# Replacements in an antibody Fv modelled against a Bacillus glutaredoxin domain-containing protein

The target is a glutaredoxin domain-containing protein from the Bacillus cereus group.

Target sequence: MKEIILYGHDRCPYCVNAKDWLGKNSIPFMMKDTTIKENYDEYVEYKEQGVPLLIVKDLENNTEAKILGFSPDAYAKKLGK

Starting Fv, numbered sequentially along each chain: VH: EVQLVESGGGLVQPGGSLRLSCAASGFTSLFSAIHWVRQAPGKGLEWVGWIYFGVSGTDYADSVKGRFTISADTSKNTAYLQMNSLRAEDTAVYYCARSYSYKLYWGQGTLVTVSS VL: DIQMTQSPSSLSASVGDRVTITCRASQDISFLLAWYQQKPGKAPKLLIYSADRLQSGVPSRFSGSGSGTDFTLTISSLQPEDFATYYCQQDFSDRLTFGQGTKVEIK

Predicted complex (target, then binder):
Amino acid sequence: MKEIILYGHDRCPYCVNAKDWLGKNSIPFMMKDTTIKENYDEYVEYKEQGVPLLIVKDLENNTEAKILGFSPDAYAKKLGK
Amino acid sequence: EVQLVESGGGLVQPGGSLRLSCAASGFTSLFSAIHWVRQAPGKGLEWVGWIYFGVSGTDYADSVKGRFTISADTSKNTAYLQMNSLRAEDTAVYYCARSYSYKLYWGQGTLVTVSS
Amino acid sequence: DIQMTQSPSSLSASVGDRVTITCRASQDISFLLAWYQQKPGKAPKLLIYSADRLQSGVPSRFSGSGSGTDFTLTISSLQPEDFATYYCQQDFSDRLTFGQGTKVEIK
């Protein structure tokens, strides 16, 4: 079981591209808009320097991966596509 | 360490053209916007425009639209400001600034003087 | 475009004074406001981002508050090195706008 969260906002072209790629690949994910304070406060605790930030939680193995930025190849490798 | 270095400023006559460069180093991601912001002598800060590295997307302040063009070369990690049809009121220090996480990180600026 | 109005345009204060500068946005910008310090001949330096978050390396005498349309920068005990011009800036719109600046002069 994987939980997938995408931090970003609609003014960021890479965030739009990441959302589109995830949708086209039928990957369920939670969009967390960083212009909303609660989501921003979560996002800053990852201490990353930009958006989009993809968080992939493997709930079976209790592990977590971060991918900063959008790269179709990086997303495909991490998500088994 | 993020560093932004502007270059290409100088003296140019009204109606002339000048190209500024903003060389970026010390960051691991190209997924951020580069803004150009200018400051006329003794005046405040005025946003000029922005570009995202690696994708289509620019926007410009009304005061420069149609005269200025922002571009980028992602292989050189460099943004450019092409300024055409320059006017005396374009005289300013031009800064490039990197935007991420709703912060601006500024270069030192380069002076453009438009004078006869 | 979103207009940012700072008040006052200038002030004189003594070392040790508490200084407050305000910034009003022409529309709700949530928490998406930053404060910058600029000294003559230098680039602006980030002090506060996201309305109330202190940038790394900035002295704790600087603080920010507010949300929506009204924001405040406070210097709790003014130091000689705080003589500068201060700007607010909104990042709610990708078309960034700045306040007109507040010049702080040491008496």

All structures and binding outcomes here are computed predictions, and none has been measured.

## Light-chain p.Phe92Arg

With light-chain p.Phe92Arg in CDR-L3, predicted affinity is higher than for the starting design. Both phenylalanine and arginine only graze target Arg11, so the local contacts do not explain the gain. Elsewhere, heavy-chain Arg98 acquires a hydrogen bond to the backbone of target Gln49, which suggests an indirect effect. This variant becomes the template.

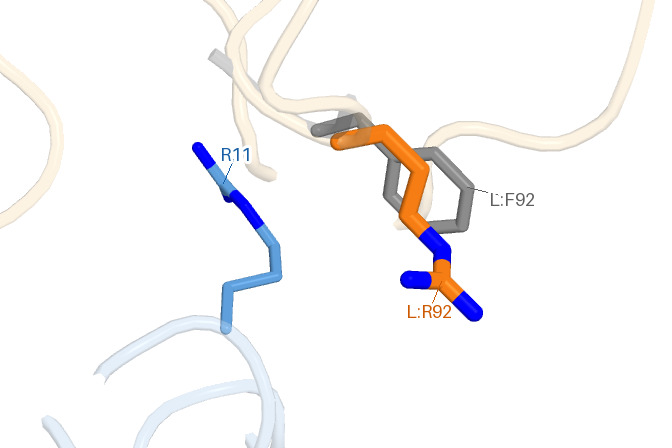
Light-chain p.Phe92Arg beside target Arg11, with the old side chain gray, the new one orange and target residues blue. The close-ups each come from a single predicted structure, whose polar contacts are dashed; the description keeps to bonds found in a majority of the models.

## Heavy-chain p.Tyr52Phe and light-chain p.Ser50Arg

Combining heavy-chain p.Tyr52Phe with light-chain p.Ser50Arg gives a variant far inferior by the score. In the template, Tyr52 in CDR-H2 lies against target Cys12, Pro13 and Tyr14, while Ser50 in CDR-L2 rests on target Tyr40. The variant cannot be placed reliably on the target. A long, charged arginine may not fit where serine sits, but the two replacements are not separated here. Both are dropped.

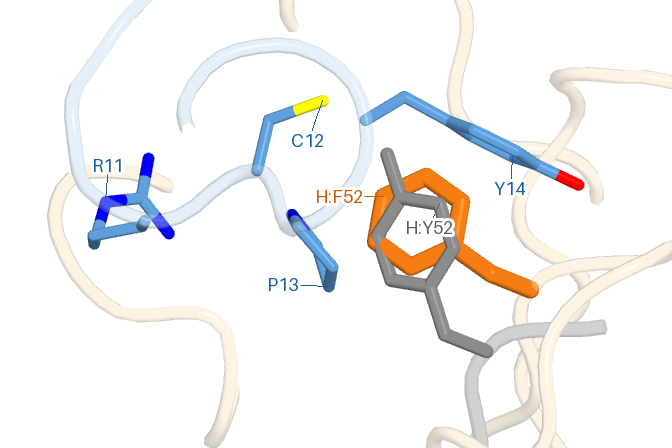
Heavy-chain p.Tyr52Phe with target Arg11, Cys12, Pro13 and Tyr14.

## Heavy-chain p.Phe31Leu and p.Tyr52Phe

Predicted affinity is lower with heavy-chain p.Phe31Leu and p.Tyr52Phe together. In CDR-H1, Phe31 reaches target Tyr14 and Gly69, whereas leucine reaches only Gly69. Phe52 keeps all three packing partners of the tyrosine, and heavy-chain Tyr100 adds contact with target Gly50. Lost aromatic packing at position 31 is a plausible cost, though the missing hydroxyl at 52 could also matter. Since Phe52 permits a defined complex here, light-chain Arg50 looks the likelier problem in the previous variant. The template stays.

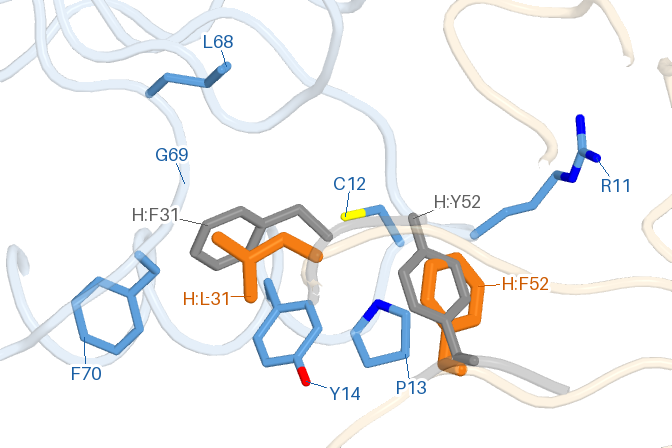
Heavy-chain p.Phe31Leu and p.Tyr52Phe with target Arg11 to Tyr14 and Leu68 to Phe70.

## Heavy-chain p.Tyr100Asn and p.Tyr102Gln

Heavy-chain p.Tyr100Asn and p.Tyr102Gln, both in CDR-H3, leave predicted affinity about the same. Asn100 retains the packing on target Gln49 and adds hydrogen bonds to that residue and to the backbone of target Gly50. Gln102 still touches target Tyr40 and bonds to the Thr34 backbone, but gives up the ring's packing on His9 and Thr34. Heavy-chain Ser101 also bonds to the target Gly50 backbone, while heavy-chain Leu30 leaves target Tyr14. New polar contacts may roughly offset lost packing. Neither replacement is kept.

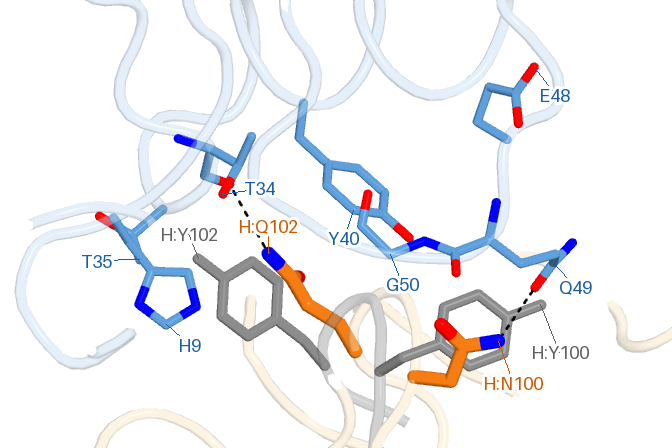
Heavy-chain p.Tyr100Asn and p.Tyr102Gln with target His9, Thr34, Tyr40, Gln49 and Gly50.

## Heavy-chain p.Arg98Leu

On its own, heavy-chain p.Arg98Leu is inferior by the score. Arg98 in CDR-H3 hydrogen-bonds to the backbone of target Gln49, in a loop. Leucine is shorter, has no side-chain donor and makes no lasting contact with the target. Added packing by heavy-chain Phe31 on target Leu68 and by heavy-chain Tyr100 on target Gly50 apparently fails to compensate. The template keeps Arg98.

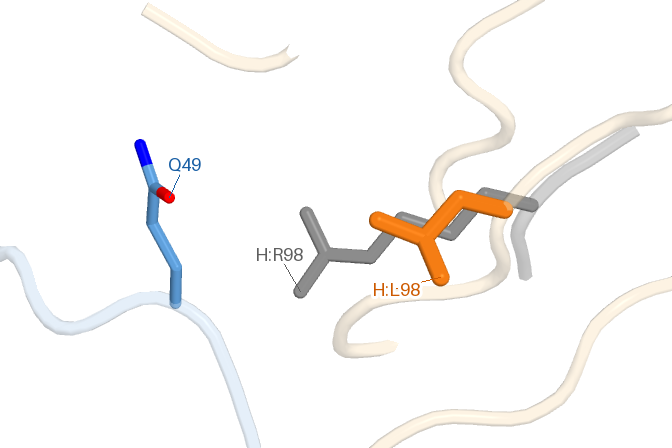
Heavy-chain p.Arg98Leu near target Gln49.

## Light-chain p.Leu32Phe and p.Tyr49Trp

Light-chain p.Leu32Phe paired with p.Tyr49Trp makes predicted affinity much lower. In the template, Leu32 in CDR-L1 touches target Thr35, and framework Tyr49 lies against target Tyr40. With both side chains enlarged, no dependable binding arrangement emerges. Crowding is a reasonable guess, but there are no new contacts to inspect. The pair is discarded.

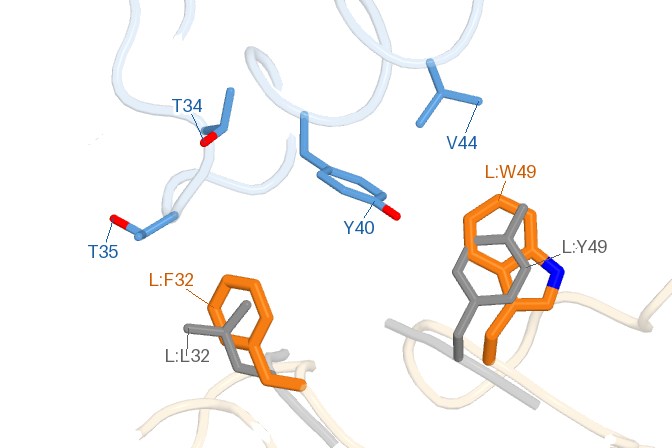
Light-chain p.Leu32Phe and p.Tyr49Trp with target Thr34, Thr35, Tyr40 and Val44.

## Light-chain p.Leu32Phe

Alone, light-chain p.Leu32Phe is inferior to the template by the score. The ring still touches target Thr35, and heavy-chain Ser101 gains packing on target Tyr43. However, heavy-chain Leu30 loses target Tyr14, heavy-chain Arg98 loses its bond to target Gln49, and light-chain Tyr49 loses target Tyr40. The extra bulk may shift how the whole Fv sits. The steeper fall of the previous variant seems to require Trp49, by itself or with Phe32. Leu32 remains.

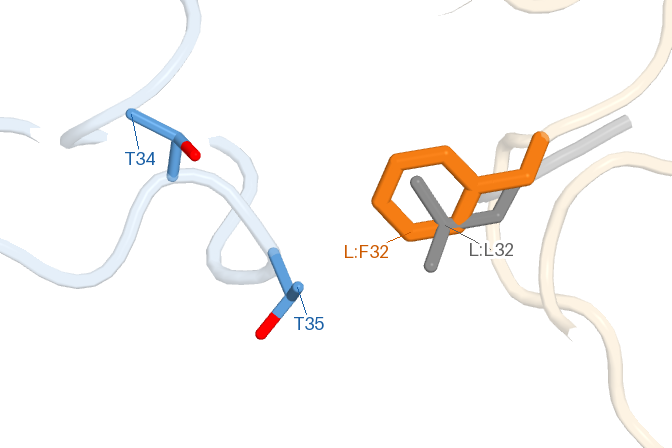
Light-chain p.Leu32Phe beside target Thr34 and Thr35.

## Light-chain p.Ser50Pro and p.Ser93Gly

The variant carrying light-chain p.Ser50Pro and p.Ser93Gly has lower predicted affinity. Proline preserves the packing on target Tyr40, and Gly93 in CDR-L3 forms a backbone hydrogen bond to target Arg11, which serine only skims. The losses are on the heavy chain: Arg98 and Ser101 no longer bond to target Gln49 and Tyr43, and Leu30 leaves target Tyr14, although Tyr102 gains target Val44. Proline restricts a backbone and glycine loosens it, so either might reposition the loops. The template is unchanged.

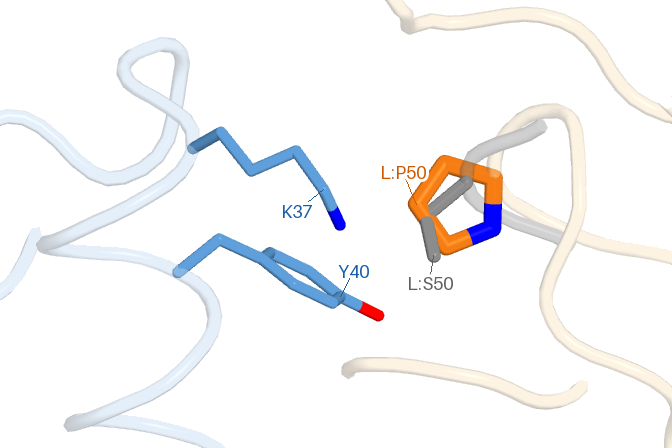
Light-chain p.Ser50Pro with target Lys37 and Tyr40.

## Light-chain p.Ser50Gln and p.Asp91Trp

By the score, light-chain p.Ser50Gln with p.Asp91Trp is greatly inferior. Asp91 in CDR-L3 holds target Arg11 through a salt bridge and a backbone hydrogen bond. Tryptophan removes the negative charge, while glutamine lengthens the side chain next to target Tyr40. The prediction yields no trustworthy complex, and either replacement could be responsible. Neither is carried forward.

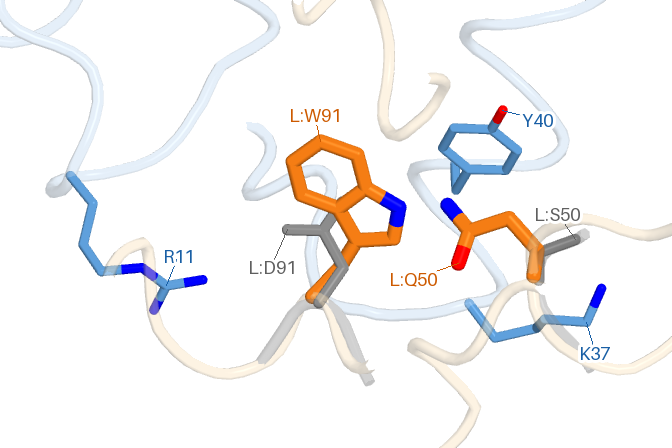
Light-chain p.Ser50Gln and p.Asp91Trp with target Arg11, Lys37 and Tyr40.

## Heavy-chain p.Tyr102Asp

Heavy-chain p.Tyr102Asp lowers predicted affinity. Tyrosine packs against target His9, Thr34 and Tyr40 and hydrogen-bonds to Thr34, whereas aspartate merely brushes Tyr40. Heavy-chain Leu30, heavy-chain Arg98 and light-chain Tyr49 also lose their contacts with target Tyr14, Gln49 and Tyr40, respectively. A short, charged side chain probably fills this site poorly. The longer, neutral glutamine was tolerated, though only tested alongside Asn100. The template retains tyrosine.

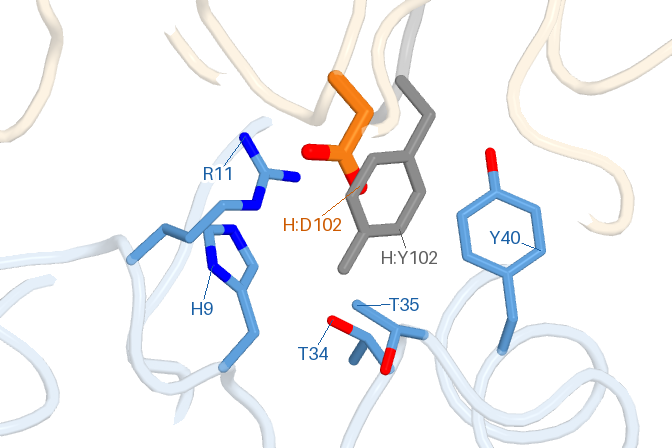
Heavy-chain p.Tyr102Asp with target His9, Arg11, Thr34, Thr35 and Tyr40.

## Heavy-chain p.Ser101Phe

The score marks heavy-chain p.Ser101Phe as inferior. Ser101 in CDR-H3 hydrogen-bonds to two helical target residues, Tyr43 and, through a backbone bond, Tyr40. Phenylalanine trades these bonds for packing on target Thr34, Tyr40, Tyr43 and Val51. Heavy-chain Tyr100 gains a bond to the target Gln49 backbone, but light-chain Phe31 and Tyr49 lose target Ile36 and Tyr40. A small polar residue seems to suit this spot better than broad hydrophobic contact does, and serine stays.

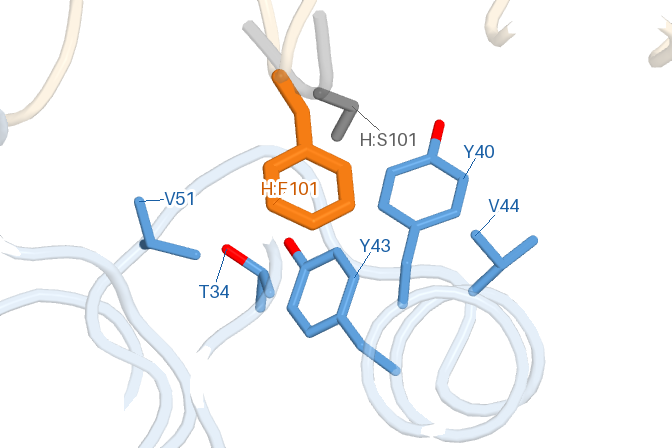
Heavy-chain p.Ser101Phe among target Thr34, Tyr40, Tyr43, Val44 and Val51.

## Light-chain p.Leu32Ile and p.Gln55Glu

Together, light-chain p.Leu32Ile and p.Gln55Glu are superior by the score. Isoleucine touches target Thr35 as leucine does, and position 55 in CDR-L2 makes no persistent contact with either residue. The gains appear elsewhere: light-chain Arg53 forms a salt bridge with target Glu45, light-chain Ser93 a backbone hydrogen bond with target Arg11, and heavy-chain Tyr102 a bond to the target Thr34 backbone. These may outweigh the packing that heavy-chain Leu30 and Tyr52 lose on target Tyr14 and Cys12. Neither replacement can be credited alone, and both enter the template.

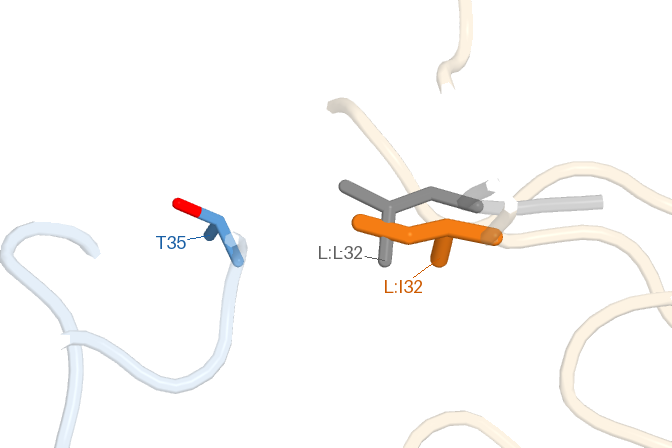
Light-chain p.Leu32Ile against target Thr35.

## Heavy-chain p.Arg98Phe and light-chain p.Asp94Glu

Predicted affinity is far lower when heavy-chain p.Arg98Phe joins light-chain p.Asp94Glu. Arg98 now bonds to both the backbone and the side chain of target Gln49, and phenylalanine makes no stable contact in its place. Glu94 in CDR-L3 still touches target Arg11 but lacks the aspartate's salt bridge, so keeping a charge does not guarantee keeping its geometry. Heavy-chain Ser29 picks up target Leu68. Both polar losses may contribute, and the one at 98 echoes the leucine result. The template stands.

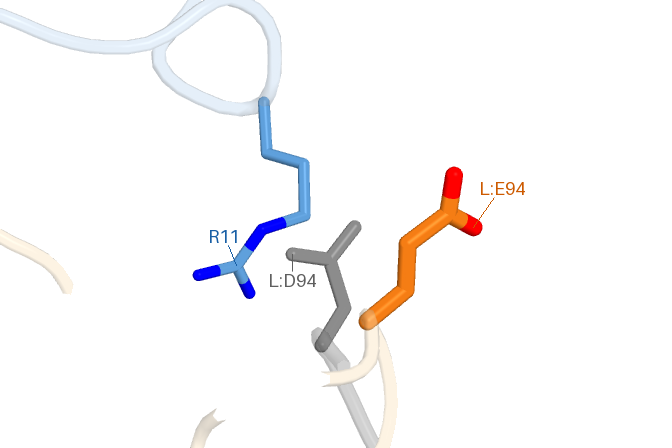
Light-chain p.Asp94Glu beside target Arg11.

## Heavy-chain p.Tyr102Phe and light-chain p.Leu96Ile

Heavy-chain p.Tyr102Phe with light-chain p.Leu96Ile gives higher predicted affinity. Phenylalanine gives up the hydrogen bonds to target Thr34, keeps the packing on His9, Thr34 and Tyr40, and extends it to Thr35. Heavy-chain Tyr100 gains target Gly50. Position 96 in CDR-L3 has no sustained target contact before or after. The ring at 102 thus seems more important than its hydroxyl, although an indirect contribution from Ile96 is possible. Both replacements join the template.

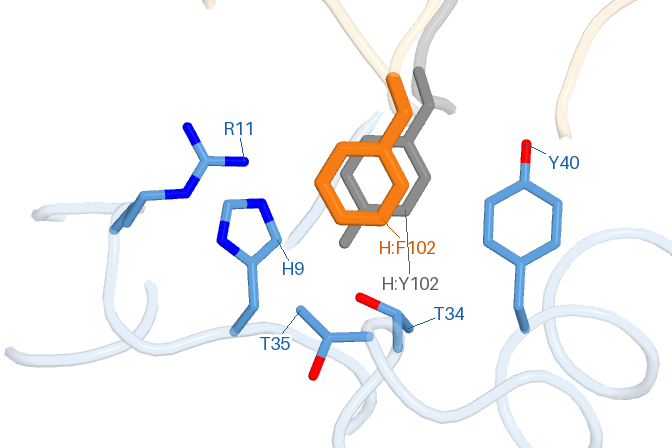
Heavy-chain p.Tyr102Phe with target His9, Arg11, Thr34, Thr35 and Tyr40.

## Heavy-chain p.Val55Ala and p.Ser101Pro

A variant with heavy-chain p.Val55Ala and p.Ser101Pro is inferior by the score. Ala55 in CDR-H2 still meets target Pro13 and Tyr14, and neighboring Gly54 adds a backbone bond to Tyr14. Pro101 keeps the backbone bond to target Tyr40 and packs on Tyr43, Gly50 and Val51, but loses serine's packing on Tyr40 and hydrogen bond to Tyr43. Heavy-chain Tyr100 also leaves target Gly50. As with Phe101, the missing hydroxyl is a plausible cost. The pair is not kept.

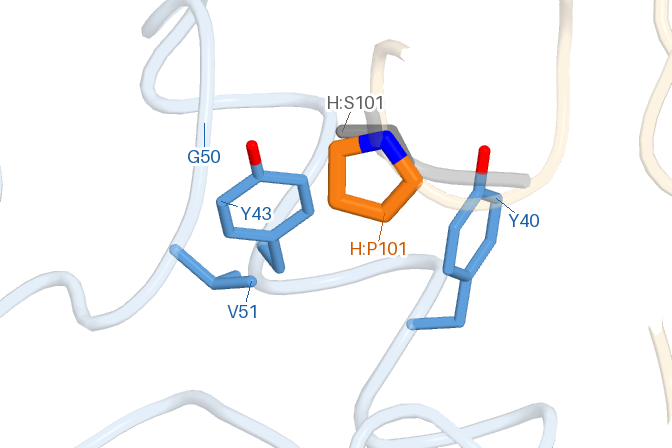
Heavy-chain p.Ser101Pro with target Tyr40, Tyr43, Gly50 and Val51.

## Heavy-chain p.Ser101Pro and p.Lys103Arg

Pairing heavy-chain p.Ser101Pro with p.Lys103Arg lowers predicted affinity. Proline makes the same contacts as before, and heavy-chain Tyr100 again loses target Gly50. Arg103 in CDR-H3 just reaches target Tyr40, where lysine has no regular contact. Every replacement tried at 101 removes the hydrogen bond to target Tyr43 and comes with a decline, which suggests that this bond matters. The template is retained.

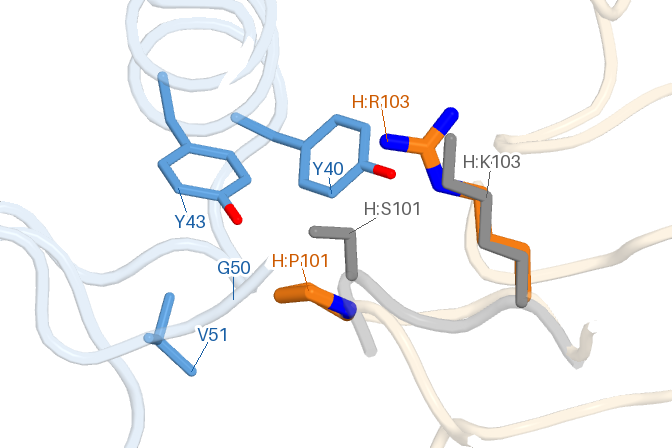
Heavy-chain p.Ser101Pro and p.Lys103Arg with target Tyr40, Tyr43, Gly50 and Val51.

## Light-chain p.Phe31Tyr and p.Ile32Leu

Light-chain p.Phe31Tyr with p.Ile32Leu is markedly inferior by the score. Tyr31 in CDR-L1 keeps the packing on target Thr35, Ile36, Lys37 and Tyr40 and adds a hydrogen bond to the Thr34 backbone. Position 32 returns to its original leucine and still touches target Thr35. The contacts do not account for so large a drop, and it cannot be assigned to either replacement. Both are set aside.

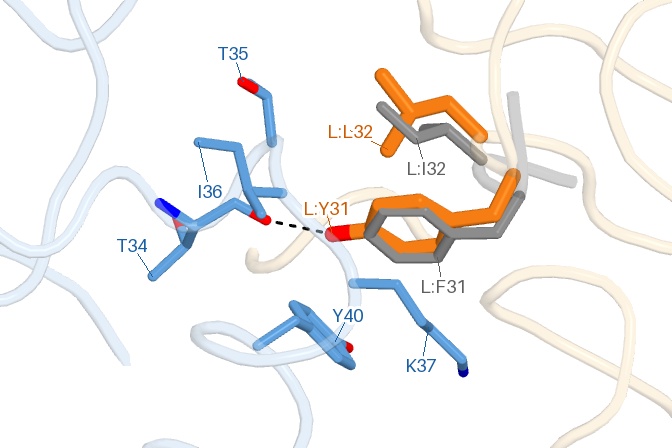
Light-chain p.Phe31Tyr and p.Ile32Leu with target Thr34 to Lys37 and Tyr40.

## Heavy-chain p.Val55Ala

By itself, heavy-chain p.Val55Ala leaves predicted affinity essentially unchanged. Valine touches target Pro13 and Tyr14, while the smaller alanine here touches only Pro13. That contact with Tyr14 appears dispensable, which further implicates Pro101 in the earlier pairing. The template keeps valine.

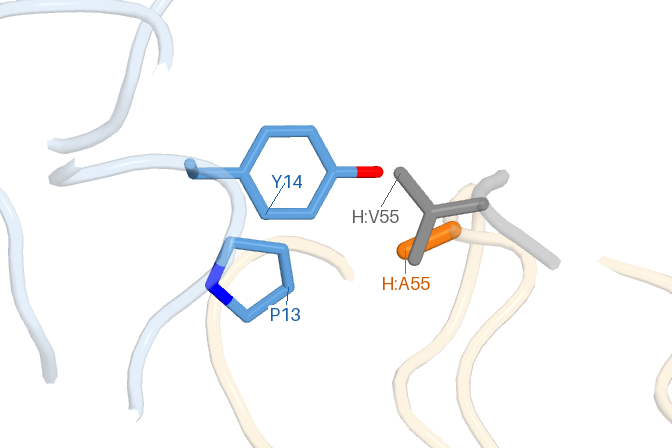
Heavy-chain p.Val55Ala beside target Pro13 and Tyr14.

## The final design and the target's preferences

The best design overall carries heavy-chain p.Tyr102Phe and light-chain p.Leu32Ile, p.Gln55Glu, p.Phe92Arg and p.Leu96Ile. It is far superior to the start by the score, and its interface is predicted with confidence.

Final sequence: VH: EVQLVESGGGLVQPGGSLRLSCAASGFTSLFSAIHWVRQAPGKGLEWVGWIYFGVSGTDYADSVKGRFTISADTSKNTAYLQMNSLRAEDTAVYYCARSYSFKLYWGQGTLVTVSS VL: DIQMTQSPSSLSASVGDRVTITCRASQDISFILAWYQQKPGKAPKLLIYSADRLESGVPSRFSGSGSGTDFTLTISSLQPEDFATYYCQQDRSDRITFGQGTKVEIK

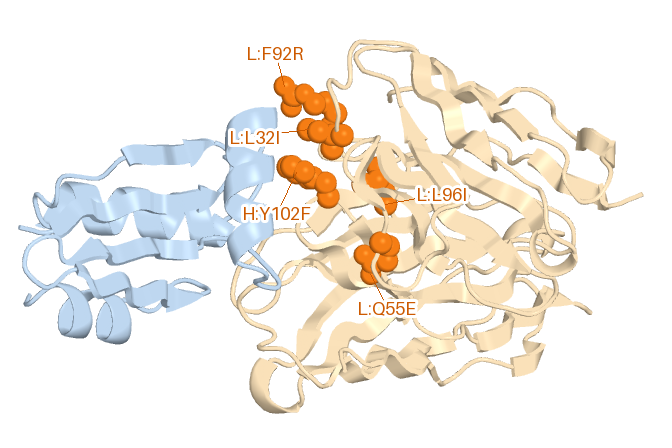
The final complex, with the target pale blue, the binder pale orange and side chains that differ from the start as orange spheres.

The predictions favor a mix of aromatic packing and well-placed polar groups. Around target Tyr40 and the Thr34–Thr35 loop, they favor phenylalanine at heavy-chain 102 and light-chain 31, an aliphatic residue at light-chain 32, and Tyr49 and a small Ser50 on the light chain. Heavy-chain Ser101 supplies the hydroxyl for target Tyr43, and heavy-chain Arg98 the long donor for target Gln49. Heavy-chain Phe31 covers target Leu68 to Phe70, while heavy-chain Tyr52 covers target Cys12 to Tyr14, where heavy-chain 55 tolerates a smaller residue.

The modelled charge pairs lie on the light chain. Asp91 forms a salt bridge with target Arg11, with Asp94 alongside. Asp52 pairs with target Lys37, and Arg53 with target Asp41 and Glu45, although those two binder positions were never varied.

The predictions disfavor leucine or phenylalanine at heavy-chain 98, phenylalanine or proline at heavy-chain 101, aspartate at heavy-chain 102 and phenylalanine at light-chain 32. On evidence from paired replacements only, they also argue against added bulk at light-chain 49 and 50, tyrosine at light-chain 31, and changes to light-chain Asp91 and Asp94. An extra contact does not by itself raise predicted affinity, especially when it displaces an existing hydrogen bond.